# Substitutions in a minibinder against RNA polymerase subunit 8B

The target is subunit 8B of DNA-directed RNA polymerases II, IV and V, from Fabaceae.

Target sequence: MSEFLFDDIFKVEEVDPDGKKYDKVSRIVAKSEKCDMYMLLDLHTELYPLNKNERFLMVLSPSLVLNTKDGKVSIQEKFEYIMHGRLYNITQEGSEDENEVEVYASFGGLQMMLRGNSSHCLKFVMDQNMFLLLRKIES

Starting binder: MREEEVEIINLSPEENKRARELARKYIRGEISLEDLLIALNVEIVRKDGKLLIVIIPEGYSYENQNQ

Computed backbone of the complex, before any changes:
Amino acid sequence: MSEFLFDDIFKVEEVDPDGKKYDKVSRIVAKSEKCDMYMLLDLHTELYPLNKNERFLMVLSPSLVLNTKDGKVSIQEKFEYIMHGRLYNITQEGSEDENEVEVYASFGGLQMMLRGNSSHCLKFVMDQNMFLLLRKIES
Amino acid sequence: MREEEVEIINLSPEENKRARELARKYIRGEISLEDLLIALNVEIVRKDGKLLIVIIPEGYSYENQNQ
């Protein structure tokens, strides 16, 4: 049975915090609303613009097809931006009493860093291939 | 899926040719969207009833060195 590795609603805090280095790609800074995760994410924002204070659902999943009791169900139609990549690093951050982790993935060179409490990251496995799926949420 | 209008937005003639071949297979139902995404270094964007296939240029890292 396939299940999501992570999902939450994020709010964009900043776009291109170090200035724009790339015409068609932006780095966004976002914070998740339920898990309080901090994220840096590279996106092709020329075609999929995200602005400060916009909200979006993000899903990390090993598959675009879910196994259900009645067979397989595709989730791809519910999302507006989809890319495939690989988790390449998981590190523990902070002092000796911290349960904070940083998770790194690359989607064809577009980078993601996700940082927060390890309790929200239990399903991540080194070298996991996965899809990143986004959909904008209206406020 | 056969009813989606598909458009390829490309930065490389070589990658465009392979992407078009795979996109045709996807439209014909011969491969899944998973197969397409795994085989190509692309993003899928849904916009105005279209499925846009956008090729991620390997030069993303090269443009970071552009001065």

All structures and outcomes described here are computed predictions, and none has been measured.

## Ile56→Leu and Tyr60→Phe

With Ile56→Leu and Tyr60→Phe, the variant scores below the starting design, which remains the current lead. Losing its hydroxyl, the ring at binder loop position 60 moves from target Tyr22 and Val25 to Gly109 and Leu110. Binder residue 56 only grazes the target in either form. The two effects cannot be separated here.

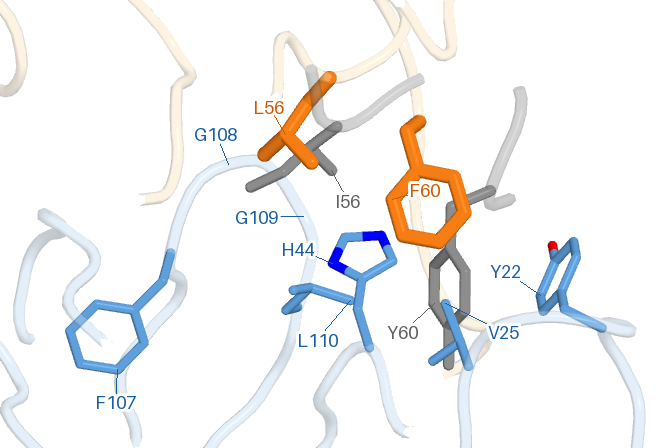
Tyr60→Phe and Ile56→Leu, with old side chains gray, new ones orange, and target residues including Tyr22, Val25 and Leu110 blue. Only one of the repeated predictions is pictured each time, with dashes for its possible hydrogen bonds; some don't hold up in repeat predictions, and the text doesn't count them.

## Ile38→Lys, Glu43→Ile and Asn66→Gln

Computed binding goes up sharply with Ile38→Lys, Glu43→Ile and Asn66→Gln, and all three are carried forward. On the binder's second strand, Ile43 gives up glutamate's hydrogen bond to target Tyr81 but still rests against that ring and His44. Contact with target Met83 passes to binder Leu37.

Binder Lys38 lies against target His84 and Phe131, as isoleucine does, and binder Gln66 just reaches target Tyr22. Avoiding a partly buried charge at position 43 is a plausible benefit, though no substitution is isolated.

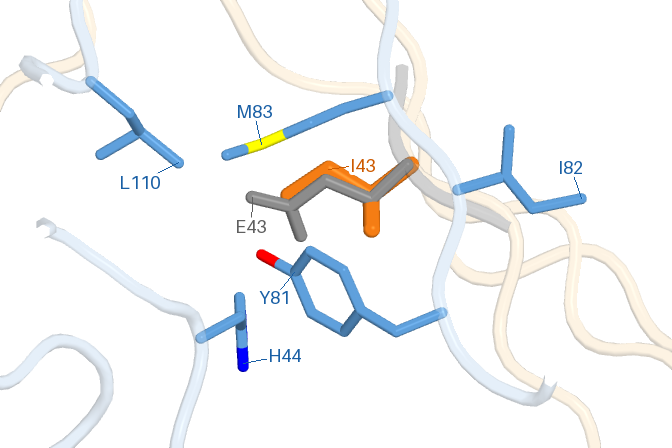
Glu43→Ile beside target His44, Tyr81, Met83 and Leu110.

## Tyr60→Phe

On its own, Tyr60→Phe is predicted to boost binding, and it joins the current lead. Tyrosine's packing against target Val25 gives way to light contacts with Tyr22 and the Gly108–Leu110 stretch. The benefit may be indirect: binder Leu11 gains packing and a backbone hydrogen bond with target Tyr22, and binder Ile43 reaches target Leu110, although some other contacts disappear. The first variant's decline may therefore reflect Ile56→Leu or the different background.

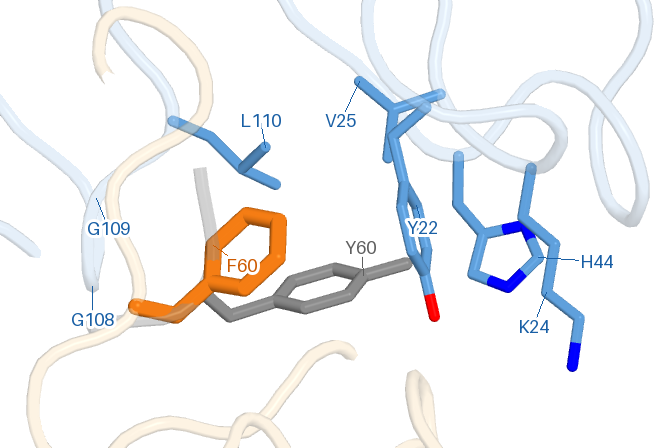
Tyr60→Phe near target Tyr22, Val25, Gly109 and Leu110.

## Val54→Gln

Predicted affinity is much lower with Val54→Gln, which is dropped. On the binder's third strand, valine rests against target His44. Glutamine keeps that contact, adds a hydrogen bond to it and reaches target Leu47, but binder Leu11 loses its hold on target Tyr22. The new bond probably cannot repay that loss and the cost of taking an amide out of water.

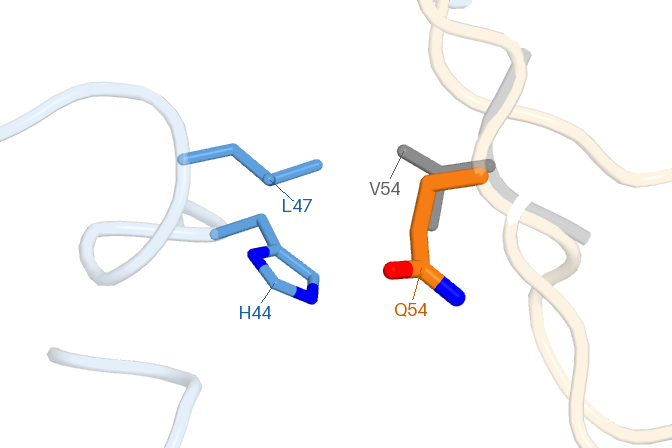
Val54→Gln beside target His44 and Leu47.

## Leu11→Tyr and Arg46→His

The variant with Leu11→Tyr and Arg46→His scores far below the current lead. Binder Tyr11 stays against target Lys24 but trades Tyr22 for His44. Binder His46 preserves hydrogen bonds to the backbone of target Phe79 and Glu80, yet lacks arginine's packing against Glu80, whose acidic side chain may prefer a long, positive neighbor. The binder's tail also loses hydrogen bonds to target Lys21 and Gly109. Either substitution could be responsible.

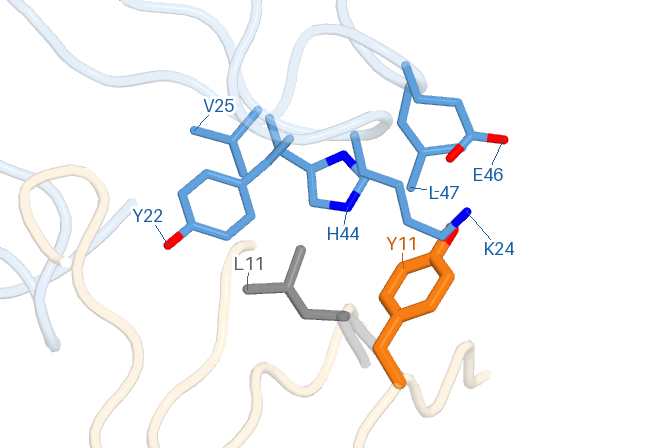
Leu11→Tyr near target Tyr22, Lys24 and His44.

## Glu34→Tyr and Arg46→Pro

Together, Glu34→Tyr and Arg46→Pro are predicted to diminish binding greatly, and neither is kept. In the binder's second helix, Tyr34 meets target Leu64 and Phe131, as glutamate does. Binder Pro46 still touches target Glu80 but loses the hydrogen bonds to it and to Phe79. Proline has no backbone NH to donate, so broken strand pairing is a likely contributor.

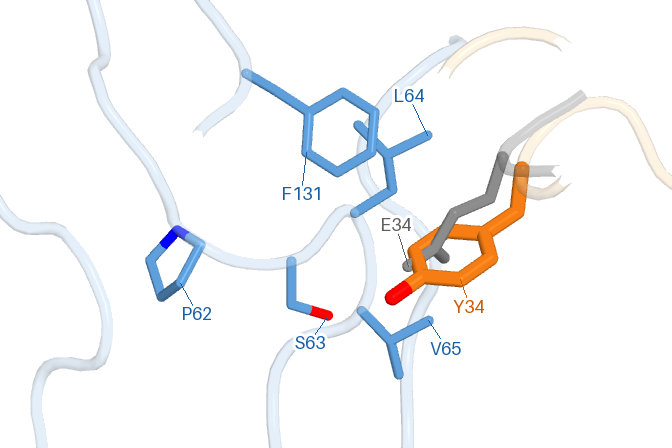
Glu34→Tyr beside target Ser63, Leu64 and Phe131.

## Ile44→Val and Phe60→Tyr

Computed binding goes down with Ile44→Val and Phe60→Tyr, so the current lead stands. Binder Val44 retains backbone pairing with target Ile82. The restored Tyr60 settles against target Val25, Gly109 and Leu110, while binder Leu11 lets go of target Tyr22. This mirrors the single Tyr60→Phe variant and suggests that the hydroxyl favors a less useful loop arrangement.

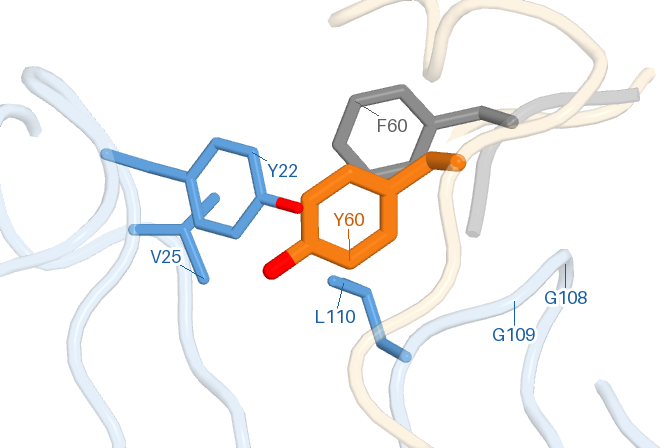
Phe60→Tyr among target Tyr22, Val25, Gly109 and Leu110.

## Ile44→Leu

Ile44→Leu scores below the current lead and is set aside. Leucine keeps the backbone hydrogen bond with target Ile82 and adds packing there, while binder Ile56 loses its packing against target Gly108. The contacts offer no clear explanation, but a β-branched residue such as isoleucine may support the strand better.

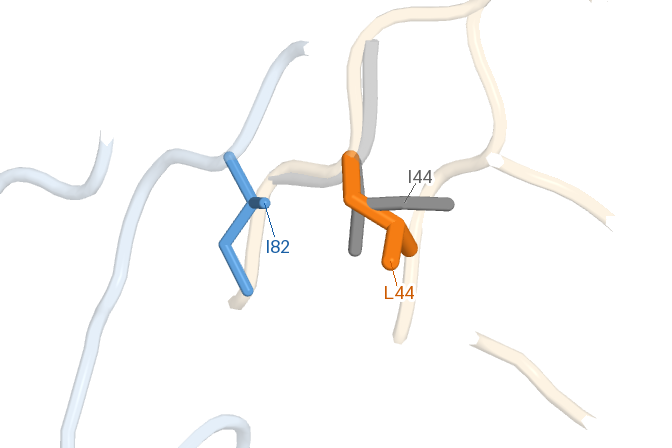
Ile44→Leu beside target Ile82.

## Ser61→Tyr and Tyr62→Trp

With Ser61→Tyr and Tyr62→Trp, predicted affinity is lower, and both are discarded. Binder Tyr62 nestles among target Lys21, Tyr22, Val25, Arg27 and Asp42, hydrogen bonding to the backbones of Lys21 and Gly109. Tryptophan, perhaps too bulky for this site, merely brushes target Tyr22. Binder Tyr61 reaches target Tyr22, Val25 and Leu110, well beyond serine's light touch on Gly109, but apparently does not compensate.

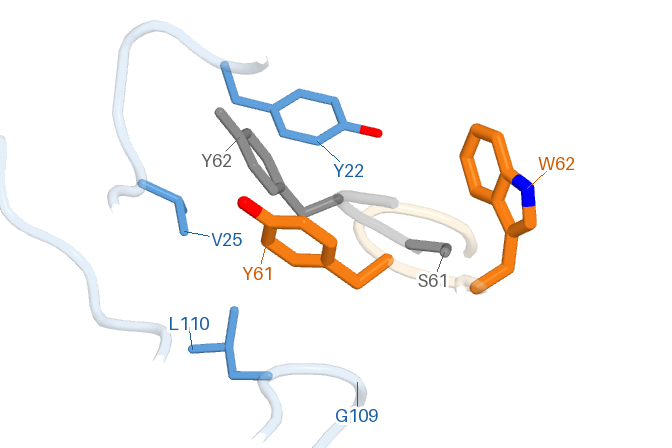
Ser61→Tyr and Tyr62→Trp near target Tyr22, Val25 and Leu110, with the old binder overlaid on the new pose.

## Glu34→Ile, Gln65→Arg and Gln67→Asn

Glu34→Ile, Gln65→Arg and Gln67→Asn leave computed binding about level and are not adopted. Binder Ile34 keeps target Leu64 but loses Phe131, and the two tail residues loosen their contacts around target Lys21 and Tyr22. These contacts appear dispensable, unless opposing effects cancel.

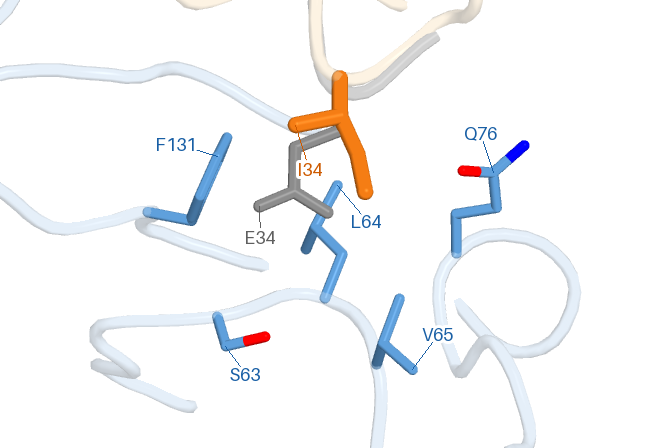
Glu34→Ile near target Leu64, Gln76 and Phe131.

## Glu34→Tyr, Lys47→Tyr and Gln67→Ala

Combining Glu34→Tyr, Lys47→Tyr and Gln67→Ala gives a variant that scores far below the current lead. Binder residue 47 exchanges a hydrogen bond to the backbone of target Leu47 for contacts with Tyr48 and Lys136, and binder Arg46 loses its bond to target Phe79. Binder Ala67 remains peripheral.

Binder Tyr34 keeps glutamate's partners, but nearby Lys38 loses target Phe131. Both variants carrying Tyr34 fare poorly, yet both also disturb the second strand, so the cause is unresolved.

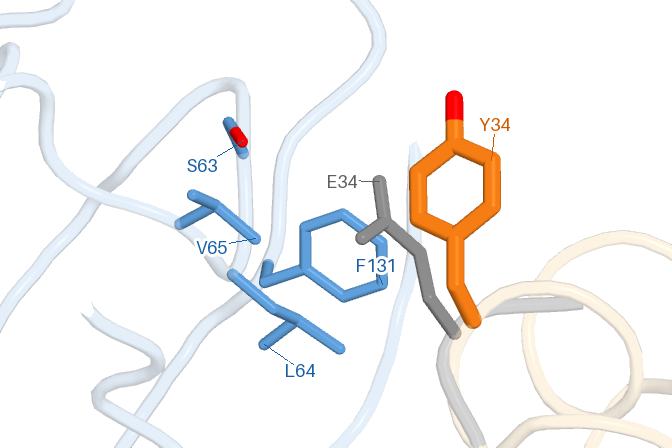
Glu34→Tyr near target Leu64, Val65 and Phe131.

## Ser12→Thr and Asn41→Pro

Predicted affinity is higher with Ser12→Thr and Asn41→Pro, and this variant becomes the current lead. Binder residue 12 skims target Tyr22 before and after, while Pro41 touches target Gly108 more lightly than asparagine does. The contacts do not explain the gain, though either substitution might steady its loop.

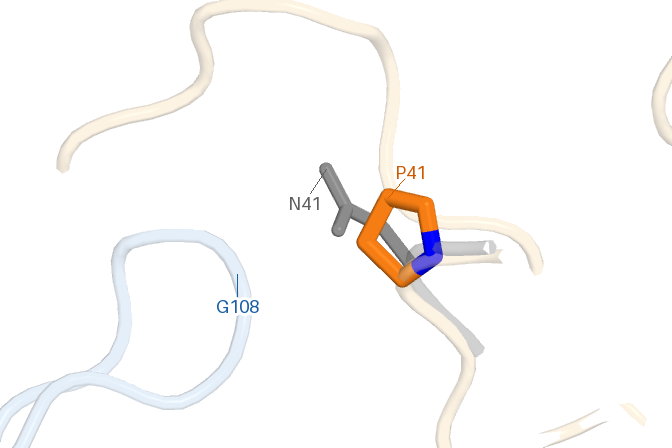
Asn41→Pro beside target Gly108.

## Asn10→Tyr

Asn10→Tyr scores about even with the current lead and is not retained. At this position on the binder's first strand, both side chains only graze target Lys24, so the larger ring probably has little surface to cover.

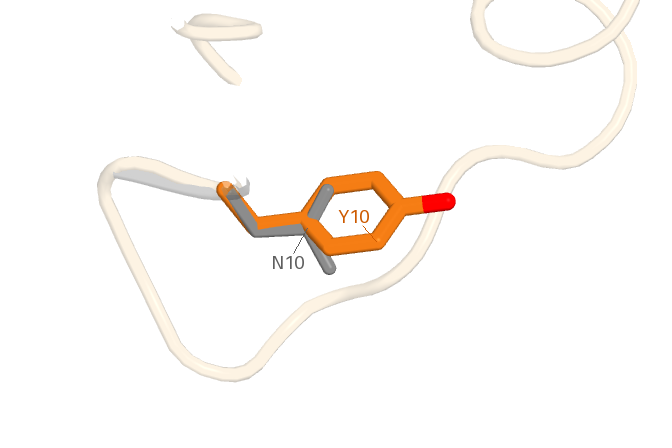
Asn10→Tyr, with no target residue near enough to be drawn.

## Ile44→Glu and Tyr62→Ala

Computed binding goes down steeply with Ile44→Glu and Tyr62→Ala, and the pair is rejected. The variant cannot be placed reliably on the target, so its contacts are unknown. Glutamate puts a charge on the strand that pairs with target Ile82, and alanine removes the ring lying among target Lys21, Tyr22, Val25 and Asp42. Two anchors may be weakened at once.

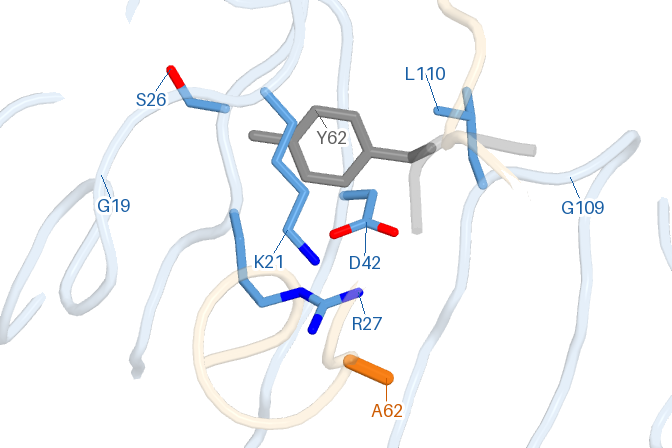
Tyr62→Ala near target Lys21, Arg27 and Asp42, with the variant overlaid on the earlier design's pose.

## Ile31→Leu and Gln66→Asn

Predicted affinity is essentially unchanged by Ile31→Leu and Gln66→Asn, so the current lead stays. Binder residue 31 makes no lasting target contact in either form, and both amides at position 66 only brush target Lys21.

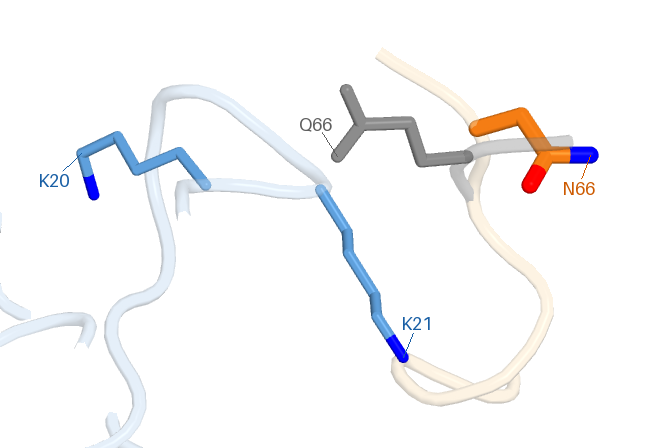
Gln66→Asn near target Lys20 and Lys21.

## Leu11→Pro, Glu34→Met and Ile43→Val

Leu11→Pro, Glu34→Met and Ile43→Val are jointly predicted to diminish binding severely, and none is kept. The binder adopts a different pose, with Pro11 off the target. Its residue 34 moves from target Leu64 and Phe131 to Phe4 and Val73, and its residue 43 leaves target His44, Tyr81 and Leu110 for the Glu77–Glu80 stretch. The rearrangement cannot be assigned to one substitution.

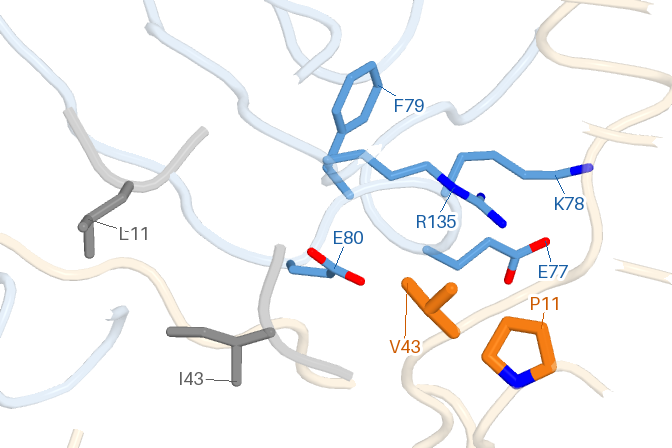
Ile43→Val and Leu11→Pro with target Glu77, Lys78, Phe79 and Glu80, the old binder overlaid on the new pose.

## Leu11→Val

Leu11→Val alone scores far below the current lead. Valine loses both the packing and the backbone hydrogen bond with target Tyr22, and binder Tyr62 and Gln65 each lose an interaction with target Lys21. Leucine's longer reach and lack of β-branching may let this loop meet the target and help seat the tail.

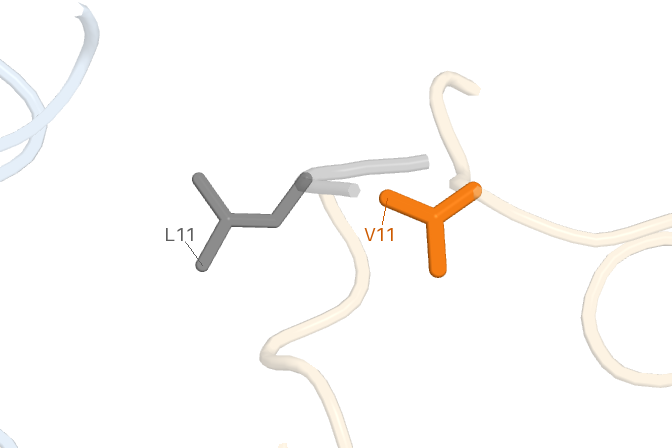
Leu11→Val, with the old binder overlaid on the new pose and no target residue near enough to be drawn.

## Ile44→Val

Computed binding holds roughly steady with Ile44→Val, which is not adopted. Backbone pairing with target Ile82 persists. Since valine is tolerated and leucine scores below isoleucine, β-branching seems to matter more than size here. The result also points to Phe60→Tyr as the likelier liability in the earlier pair.

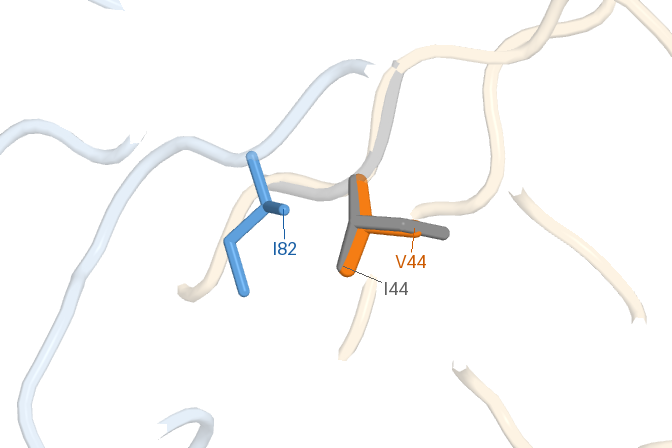
Ile44→Val beside target Ile82.

## Pro41→Asn and Gln66→Asn

With Pro41→Asn and Gln66→Asn, predicted affinity stays about the same, and the current lead is retained. Binder Asn41 regains closer packing against target Gly108, while residue 66 still skims target Lys21. Proline thus seems unnecessary, which hints that Ser12→Thr contributes to the earlier gain, although it is never tested alone.

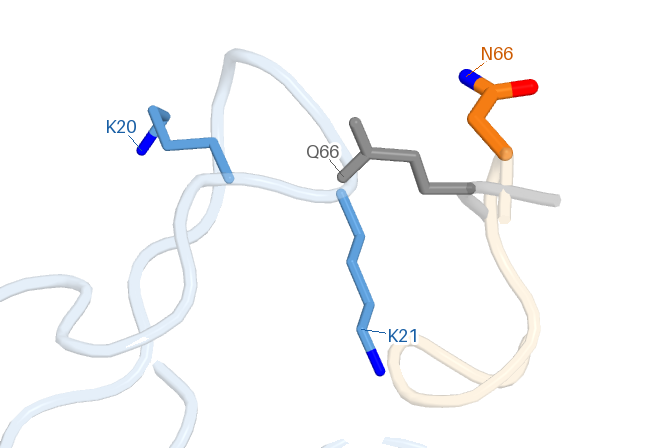
Gln66→Asn beside target Lys20 and Lys21.

## The final design and the target's preferences

The best design carries Ser12→Thr, Ile38→Lys, Asn41→Pro, Glu43→Ile, Tyr60→Phe and Asn66→Gln. It scores far above the start, and its interface is predicted with confidence.

Final binder: MREEEVEIINLTPEENKRARELARKYIRGEISLEDLLKALPVIIVRKDGKLLIVIIPEGFSYENQQQ

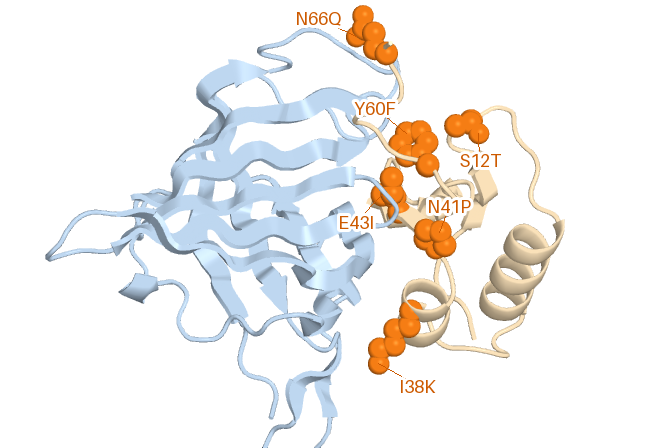
The final complex, with the target pale blue, the binder pale orange and side chains that differ from the start as orange spheres.

The predictions favor a binder strand that pairs with target Ile82 and Glu80. Along it, they favor nonpolar Ile43 against target His44, Tyr81 and Leu110, isoleucine or valine at position 44, and retention of the long, basic Arg46 and Lys47. Binder Val45, never varied, lies against target Tyr48 and Tyr81. The binder's second helix covers target His84 and Phe131 with Leu37 and Lys38, and small, nonpolar Val54 suits target His44.

Around target Lys21 and Tyr22, the predictions favor leucine at binder position 11, phenylalanine at 60 and tyrosine at 62. Binder positions 10, 31 and 65–67 appear more tolerant.

The clearest substitutions to avoid are Leu11→Val, Val54→Gln and, less severely, Ile44→Leu, each of which lowers predicted affinity on its own. Combined variants also argue, less directly, against proline or histidine at binder position 46, glutamate at 44, tyrosine at 34 or 47, and replacing Tyr62.